# A minibinder against a CBS domain protein from Sinobacterium

The target, a CBS domain protein from Sinobacterium: MDTLRVKEYMEYQPAAIRCDAMLTEVIDELLKHKSTGAPVVNEQNEVVGFVSEQDCLRSLLVSGYYCDKVDSVKDVMRREVLTIGPEDNVVELARRMTDQLPKIYPVVLDGKLIGLIDRRRILSALVASQVEHCKVW

The starting binder, 68 residues long: QFPAELFRRFINGEELNQEELEQVEAILEELLENLKEPDYYDDEEEAKRIAAILRRLLARVRERRRQQ

Co-folded model of the target and the binder:
């Protein structure tokens, strides 16, 4: 019953980017964790932005034509981030997930990053929920 | 050497050995695959422009690997 909560399916040590990181560090973290995006956090572990692989590539491949310097994550990150709580219901989250909403959600408690949940983890939770629900003895 | 720095060296035209070229090819292939499904925050038309650049880079790294 209570296994339908975000905290039961989220990744607890997500690839979080420090707000003072350089873009090369961001790319290395994304490749290491096989992720296409990550939250950006401050020294208090509060989410202050979100950066995608595409954001980094745009800076390196397109914007770099004008400048030969590597930008910091602050220069490219998005500052408005959609987050969720650990007690949020996974099924309700899945119903909201469409092409119009993020595929990756930072999980936040009291402003602090505690996890990350993506489409695959949500799908896994839904599959597990259907198995548990169908176990009728 | 870190993959992002290796990628940057290739883009800037620096010489890479065969092992480094193999790593750049793998990085380019992964990046192209990821661009097929842009997320909420991303621009689909920008993804197409970036993918076109990455495909040209991939062809170049493959050519350099063949020339040895």
């Amino acid at each position: 019953m209570d296994t339908l909560r975000v905290k039961e399916y989220m990744e607890y040590q997500p690839a979080a980017i420090r707000c003072d990181a350089m873009l090369t560090e961001v790319i290395d973290e994304l490749l290491k964790h096989k992720s296409t995006g990550a939250p950006v956090v401050n020294e208090q572990n509060e989410v202050v932005g979100f950066v995608s692989e595409q954001d980094c590539l745009r800076s390196l491949l397109v914007s770099g034509y004008y400048c030969d310097k590597v930008d910091s994550v602050k220069d490219v990150m998005r500052r408005e981030v959609l987050t969720i709580g650990p007690e949020d219901n996974v099924v309700e989250l899945a119903r909201r997930m469409t092409d119009q909403l993020p595929k990756i959600y930072p999980v936040v408690l009291d402003g602090k990053l505690i996890g990350l949940i993506d489409r695959r983890r949500i799908l896994s939770a839904l599959v597990a929920s259907q198995v548990e629900h169908c176990k009728v003895w | 050497q870190f993959p992002a720095e290796l990628f940057r060296r290739f883009i800037n035209g620096e010489e890479l050995n065969q092992e480094e070229l193999e790593q750049v090819e793998a990085i380019l292939e992964e990046l192209l695959e990821n661009l097929k499904e842009p997320d909420y925050y991303d621009d689909e038309e920008e993804a197409k422009r970036i993918a076109a650049i990455l495909r040209r880079l991939l062809a170049r790294v493959r050519e350099r690997r063949r020339q040895q």

The site includes two helical stretches of the target, one bearing Thr24, Ile27, Asp28 and Leu31, the other Glu53, Gln54, Leu57, Arg58 and Leu61. Nearby strands and loops add Phe50, Ser52, Arg78, Leu82 and Gln100 through Lys103. The binder meets this surface with three helices and the loop joining the second to the third.

All structures here are predicted, and every verdict on binding is computed from them, not measured. Each mutant is built on and compared with the baseline, the best design up to that point.

## The binder's loop and first helix

What does Tyr41Phe do in the binder's loop? The mutant is predicted to bind far worse. Tyr41 lies against the target's Phe50, Arg78 and Pro102 and hydrogen-bonds to the backbone of Leu82 and, through its own backbone, to Arg78. Phenylalanine keeps only the packing with Arg78 and Pro102. The pose shifts, and the binder's Ala4 and Ile11 lose contacts too, suggesting that the tyrosine hydroxyl helps position the whole binder.

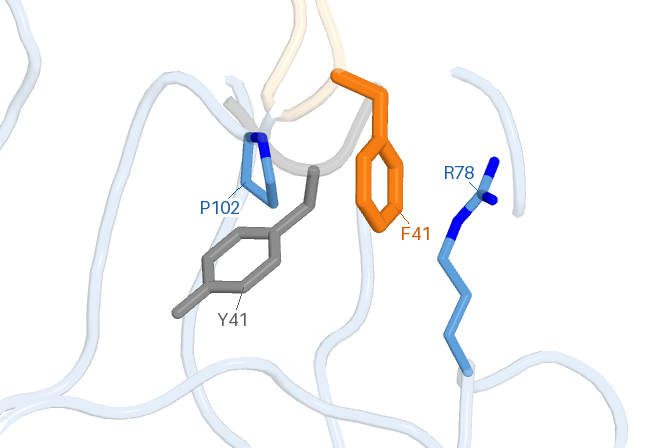
Tyr41Phe near the target's Arg78 and Pro102, with the old side chain gray, the new one orange and target residues blue. Each close-up shows one of several predicted models, with close polar atoms joined by dashes; the text counts only contacts that most of the models share.

How does Pro3Phe in the first helix fare alongside Asp42Lys in the loop? Predicted affinity decreases sharply, and the binder cannot be placed reliably. In the baseline, Pro3 only grazes the target's Asp28 and Leu31. Asp42 hydrogen-bonds to the target's Ser52 and touches Gln54, close to the similarly charged Asp55. Lysine might seem a better neighbor for Asp55, but the pair shows no benefit, and either edit could be responsible.

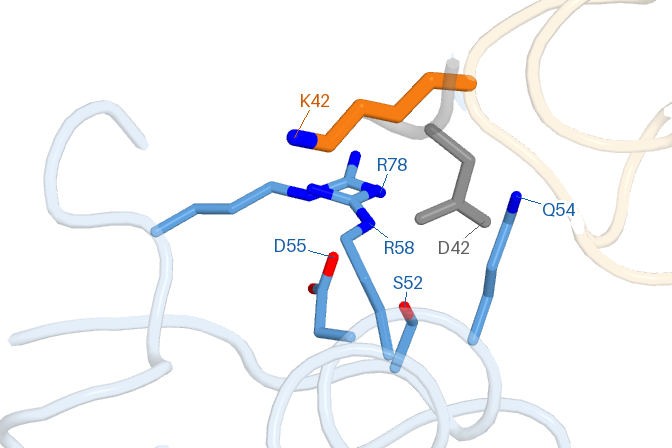
Asp42Lys with the target's Ser52, Gln54, Asp55, Arg58 and Arg78.

## The helices around the target's Thr24 and Leu61

What if the first helix takes Ala4Gly and Phe7Trp? This mutant is predicted to bind more weakly. Ala4 sits against the target's Thr24 and Ile27 with a backbone hydrogen bond to Asp28, while glycine merely brushes Thr24. Phe7 rests on the target's Leu61, but the larger tryptophan only skims Leu57, Leu60 and Leu61. The binder's Ile11 also loses Leu61, and its Glu37 loses a salt bridge to Lys103. Together, the edits appear to unseat the helix.

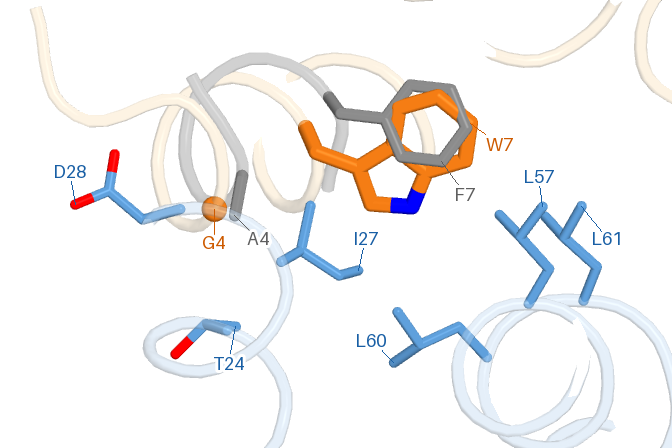
Ala4Gly and Phe7Trp among the target's Thr24, Ile27, Asp28, Leu57, Leu60 and Leu61.

How does the third helix respond to Ala47Arg and Leu54Phe? The modelled interface deteriorates greatly, leaving no dependable pose. The binder's Ala47 starts with a faint contact to the target's Gln54, and its Leu54 lies against Leu61. Both replacements are bulkier, so crowding is plausible, though their effects cannot be separated.

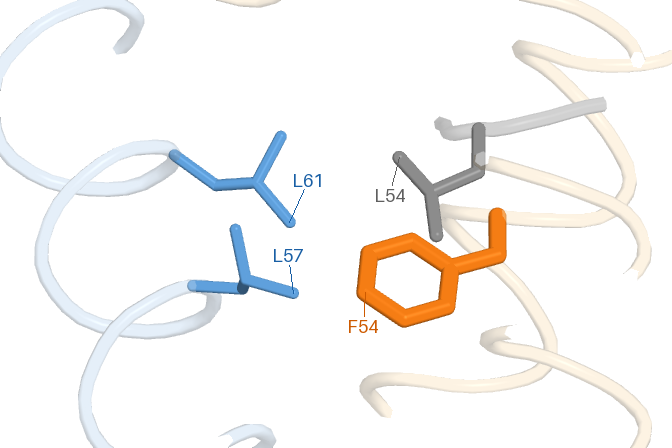
Leu54Phe beside the target's Leu57 and Leu61.

And Ala4Tyr with Arg8Leu, both in the first helix? The mutant is predicted to bind much more weakly, and its placement is uncertain. Arg8 has no consistent target contact to lose, whereas Ala4 fits against the target's Thr24 and Ile27. A tyrosine ring may be too large there, but the Arg8 edit could also contribute.

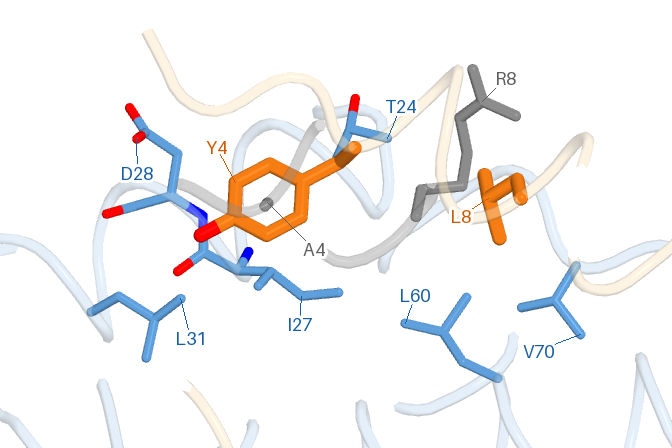
Ala4Tyr and Arg8Leu near the target's Thr24, Ile27, Asp28 and Leu31.

What about Ala4Pro on its own? Predicted affinity decreases steeply, with no trustworthy pose. Proline lacks the amide hydrogen that other residues can donate, so it probably cannot reproduce Ala4's backbone hydrogen bond to the target's Asp28. Its ring may also distort the helix.

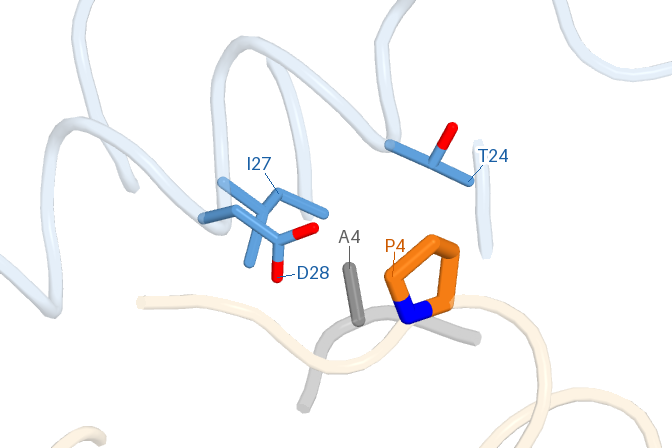
Ala4Pro with the target's Thr24, Ile27 and Asp28, the mutant laid onto the baseline's pose.

What follows from Leu35Ala in the second helix and Leu57Phe in the third? The mutant is predicted to bind far worse and finds no settled position. The binder's Leu35 normally leans on the target's Gln54, while its Leu57 is just within reach of Leu61. Lost packing at the first position or excess bulk at the second could explain this, as could disturbance of the binder's own fold.

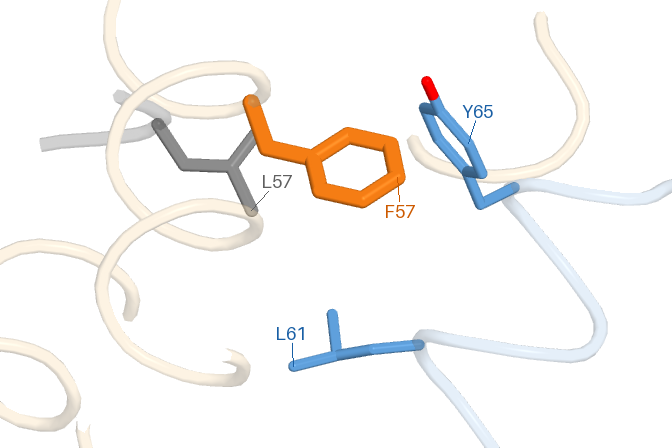
The binder's Leu57Phe near the target's Leu61 and Tyr65.

How does Phe7Arg fare alone? The modelled interface deteriorates severely, and the binder's location becomes unclear. Phe7 covers the target's Leu61 with a nonpolar ring. Arginine brings a charge to this leucine-rich surface, where it would probably be costly to bury.

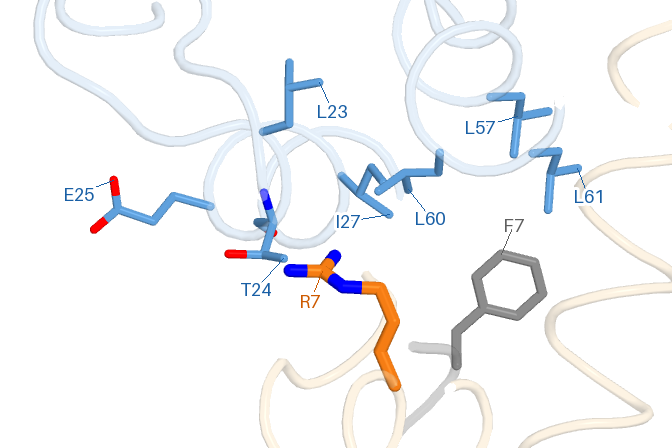
Phe7Arg near the target's Ile27, Leu57, Leu60 and Leu61, the mutant laid onto the baseline's pose.

What happens with Ile11Val in the first helix and Leu31Met in the second? This mutant is predicted to bind better and becomes the baseline. Val11 keeps isoleucine's contact with the target's Leu61. Met31 stays against the target's Leu57 but gives up leucine's contact with Glu53, and the binder's Phe7 now reaches Leu57 as well. The nonpolar side chains may be settling together more closely, though neither edit can be credited alone.

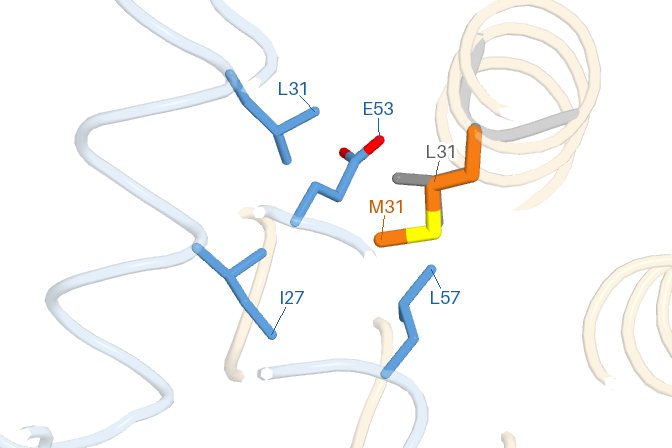
The binder's Leu31Met with the target's Ile27, Leu31, Glu53 and Leu57.

## Polar and charged contacts along the helices and loop

What do the charge reversals Arg8Glu and Glu46Arg do? The mutant is predicted to bind far more weakly, without a credible pose. Arg8 has only a glancing contact with the target's Thr24. Glu46, in the third helix, lies against the target's Gln54 and forms a salt bridge with Arg58. Arginine would turn that attraction into repulsion, a likely contributor, although it is not tested alone.

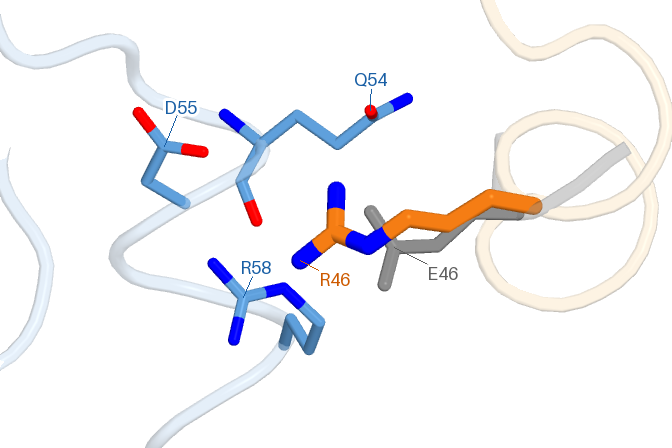
Glu46Arg with the target's Gln54, Asp55 and Arg58, the mutant laid onto the baseline's pose.

How do Glu30Gly in the second helix and Arg49Leu in the third turn out? Predicted affinity decreases greatly, and no reliable arrangement emerges. Glu30 makes only light contact with the target's Leu31 and Lys34, as Arg49 does with Val62. These contacts do not explain so large a loss. One possibility is that glycine destabilizes the helix.

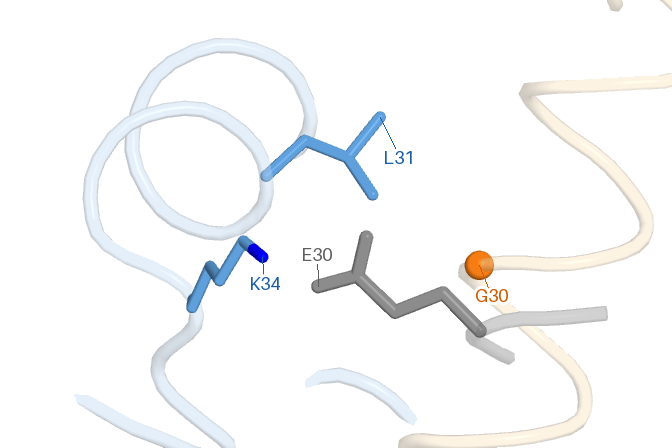
Glu30Gly beside the target's Leu31 and Lys34.

What does Tyr41Glu do to the loop? The mutant is predicted to bind worse. Glutamate touches only the target's Pro102, losing tyrosine's contacts with Phe50, Arg78 and Leu82. The binder's Asp39 loses its packing with Pro102 and its hydrogen bond to Lys103, while Glu30 replaces the binder's Ile27 against the target's Leu31. A charge seems a poor substitute for the ring and hydroxyl, though the contacts do not explain why phenylalanine costs more on the earlier baseline.

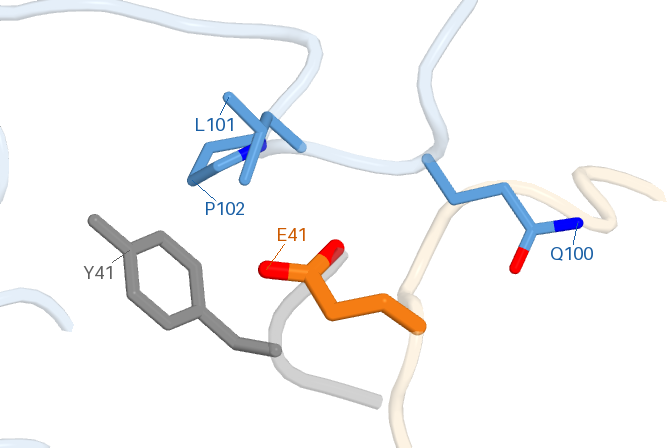
Tyr41Glu near the target's Gln100, Leu101 and Pro102, the old binder laid onto the new pose.

What comes of Arg8His in the first helix with Ile53Val in the third? The modelled interface deteriorates markedly. His8 lacks arginine's slight touch on the target's Thr24, and Val53 still meets Leu61 as isoleucine does. Such small contact changes leave the large drop unexplained. Histidine and valine both favor helices less than the residues they replace, which may matter.

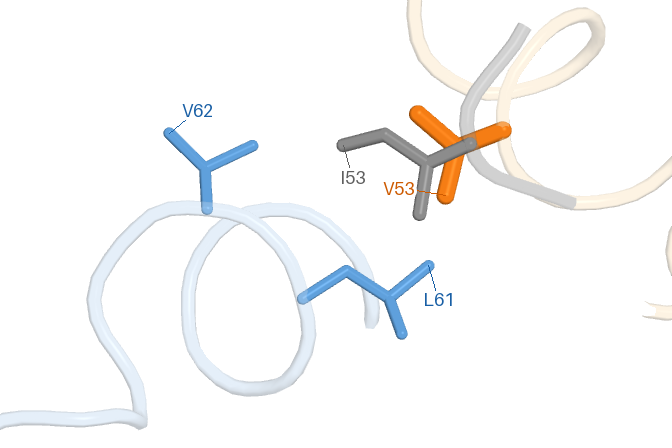
Ile53Val with the target's Leu61 and Val62.

What if the loop exchanges its acids, with Glu37Asp and Asp39Glu? The mutant is predicted to bind much worse, and its pose is unresolved. Glu37 forms a salt bridge and a backbone hydrogen bond with the target's Lys103. Asp39 lies against Pro102 and Lys103 and hydrogen-bonds to the latter's backbone. Since the charges are preserved, side-chain length or loop shape is the likelier cause.

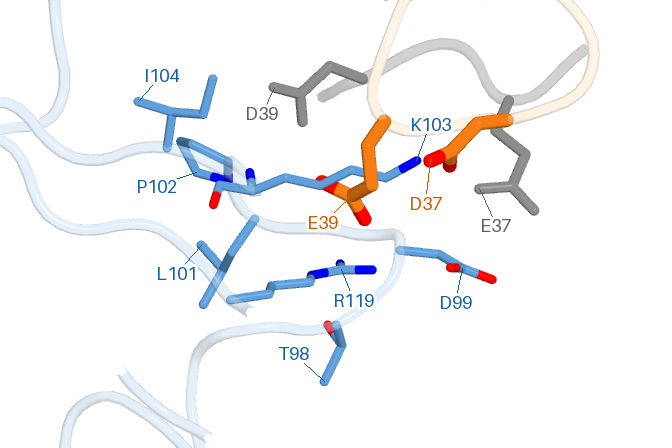
Glu37Asp and Asp39Glu near the target's Pro102, Lys103 and Ile104, the mutant laid onto the baseline's pose.

How about Asp43Gln in the loop and Glu46Met just beyond it? Predicted affinity decreases heavily, and the binder has no convincing placement. Asp43 hydrogen-bonds through its backbone to the target's Gln54, which glutamine could in principle also do. Methionine, however, cannot make Glu46's salt bridge to Arg58. Both mutants that remove this bridge fare badly, suggesting that it matters, but each carries another edit.

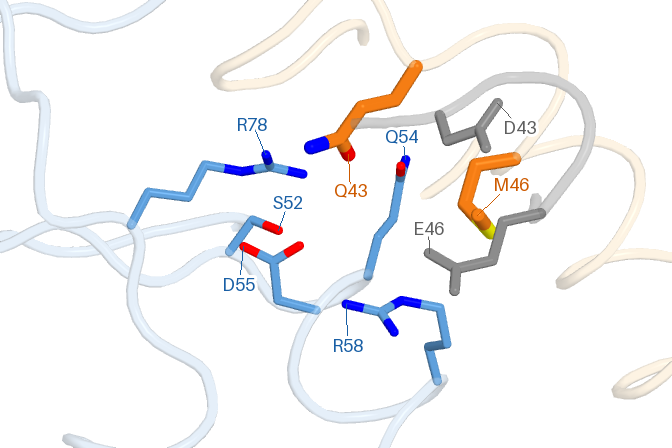
Asp43Gln and Glu46Met with the target's Gln54, Asp55 and Arg58.

What is the effect of Asp42Gly? Predicted affinity is about the same, and the baseline is kept. Glycine gives up Asp42's hydrogen bond to the target's Ser52, its contact with Gln54 and a salt bridge to Arg78 seen in this baseline. The binder's Asp39 also comes away from Pro102 and Lys103. Relief of repulsion from the target's Asp55 may offset these losses, or the contacts may simply contribute little.

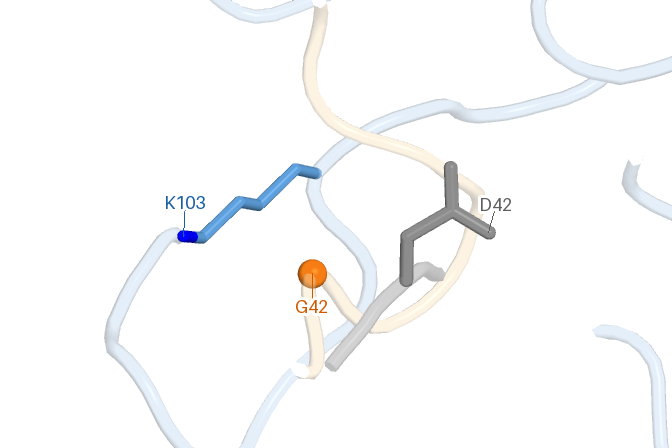
Asp42Gly with the target's Lys103, the old binder laid onto the new pose.

## The nonpolar surface and the loop beside Pro102

What happens when Phe7Leu in the first helix joins Pro38Phe in the loop? This mutant is predicted to bind more weakly. Leu7 leaves the target's Leu57 and Leu61 and just grazes Tyr66. Phe38 makes a backbone hydrogen bond to the target's Lys103, which proline only brushes. The binder's Pro3, Arg8 and Glu30 gain contacts, but its Val11, Ile27 and Leu35 lose theirs. The helices seem to be reseated less favorably, through either edit or both.

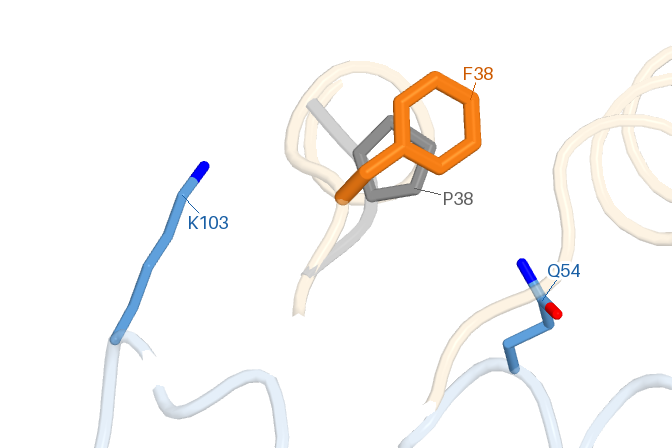
Pro38Phe with the target's Gln54 and Lys103.

What does Met31Phe do in the second helix? Predicted affinity increases, and this mutant becomes the baseline. Methionine rests on the target's Leu57 alone, whereas phenylalanine spans its Ile27, Leu31, Glu53 and Leu57. The broad ring appears to fill the space between the two target helices more completely. As the only edit, it can take the credit.

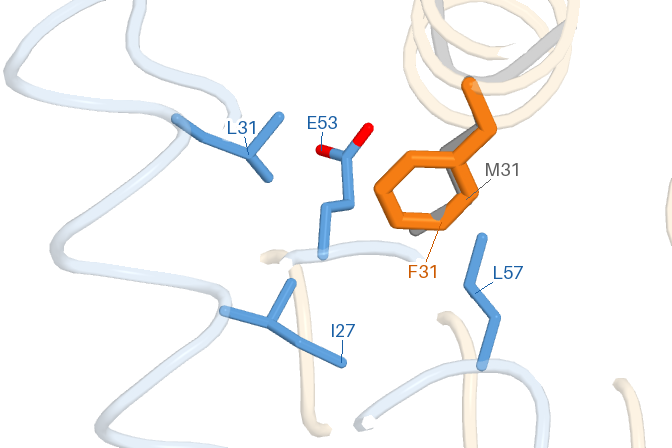
Met31Phe among the target's Ile27, Leu31, Glu53 and Leu57.

How does Tyr41Glu fare with Phe31 in place? The modelled interface deteriorates. Glu41 touches only the target's Gln100, and tyrosine's packing and hydrogen bonds are gone. The binder's Asp39 trades Pro102 and Lys103 for a hydrogen bond to Thr36, while its Tyr40 picks up Phe50. The loop rearranges, but apparently cannot make up for the missing tyrosine.

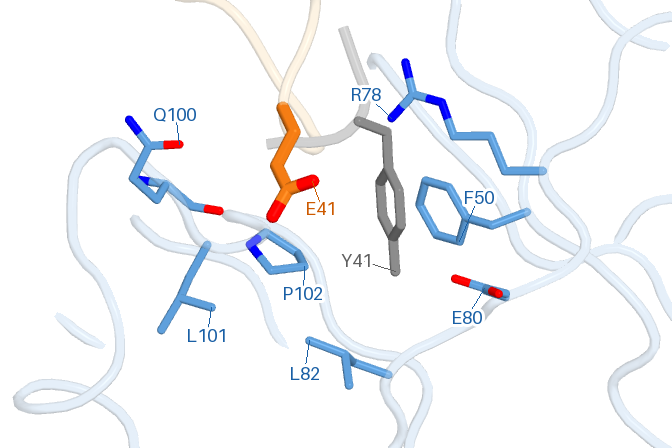
Tyr41Glu near the target's Phe50, Arg78, Leu82, Gln100 and Pro102.

## What the target wants from a binder

The best design overall carries Ile11Val and, by way of methionine, Leu31Phe. It is predicted to bind far more tightly than the starting binder, with a confidently modelled interface.

Its sequence: QFPAELFRRFVNGEELNQEELEQVEAILEEFLENLKEPDYYDDEEEAKRIAAILRRLLARVRERRRQQ

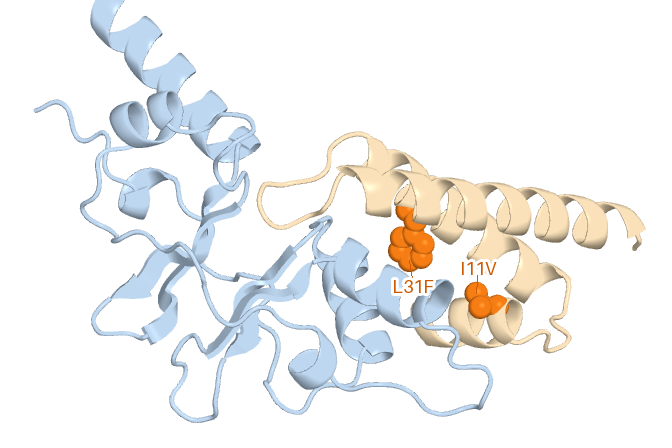
The final complex, with the target pale blue, the binder pale orange and the side chains that differ from the start as orange spheres.

The predictions favor nonpolar cover for the target's helices. The binder's Phe31 bridges the target's Ile27, Leu31 and Leu57, and its Phe7 meets Leu57, Leu60 and Leu61. The binder's Val11, Ile50, Ile53 and Leu54 complete the patch. Position 4 appears to need a small residue with a free backbone amide for the target's Asp28, and alanine suits it.

In the binder's loop, the predictions favor Tyr41, with its ring against the target's Phe50 and Pro102 and its hydrogen bond to Leu82, alongside Tyr40. They also support keeping Glu46 opposite the target's Arg58 and the original Glu37 and Asp39 near Lys103, though this evidence comes from paired edits. Position 42 tolerates glycine.

The clearest things to avoid, by these predictions, are proline at position 4, arginine at 7, and phenylalanine or glutamate at 41. Paired edits add caution about extra bulk in the third helix, glycine within helices, and replacing residues such as Arg8 just because they hardly contact the target.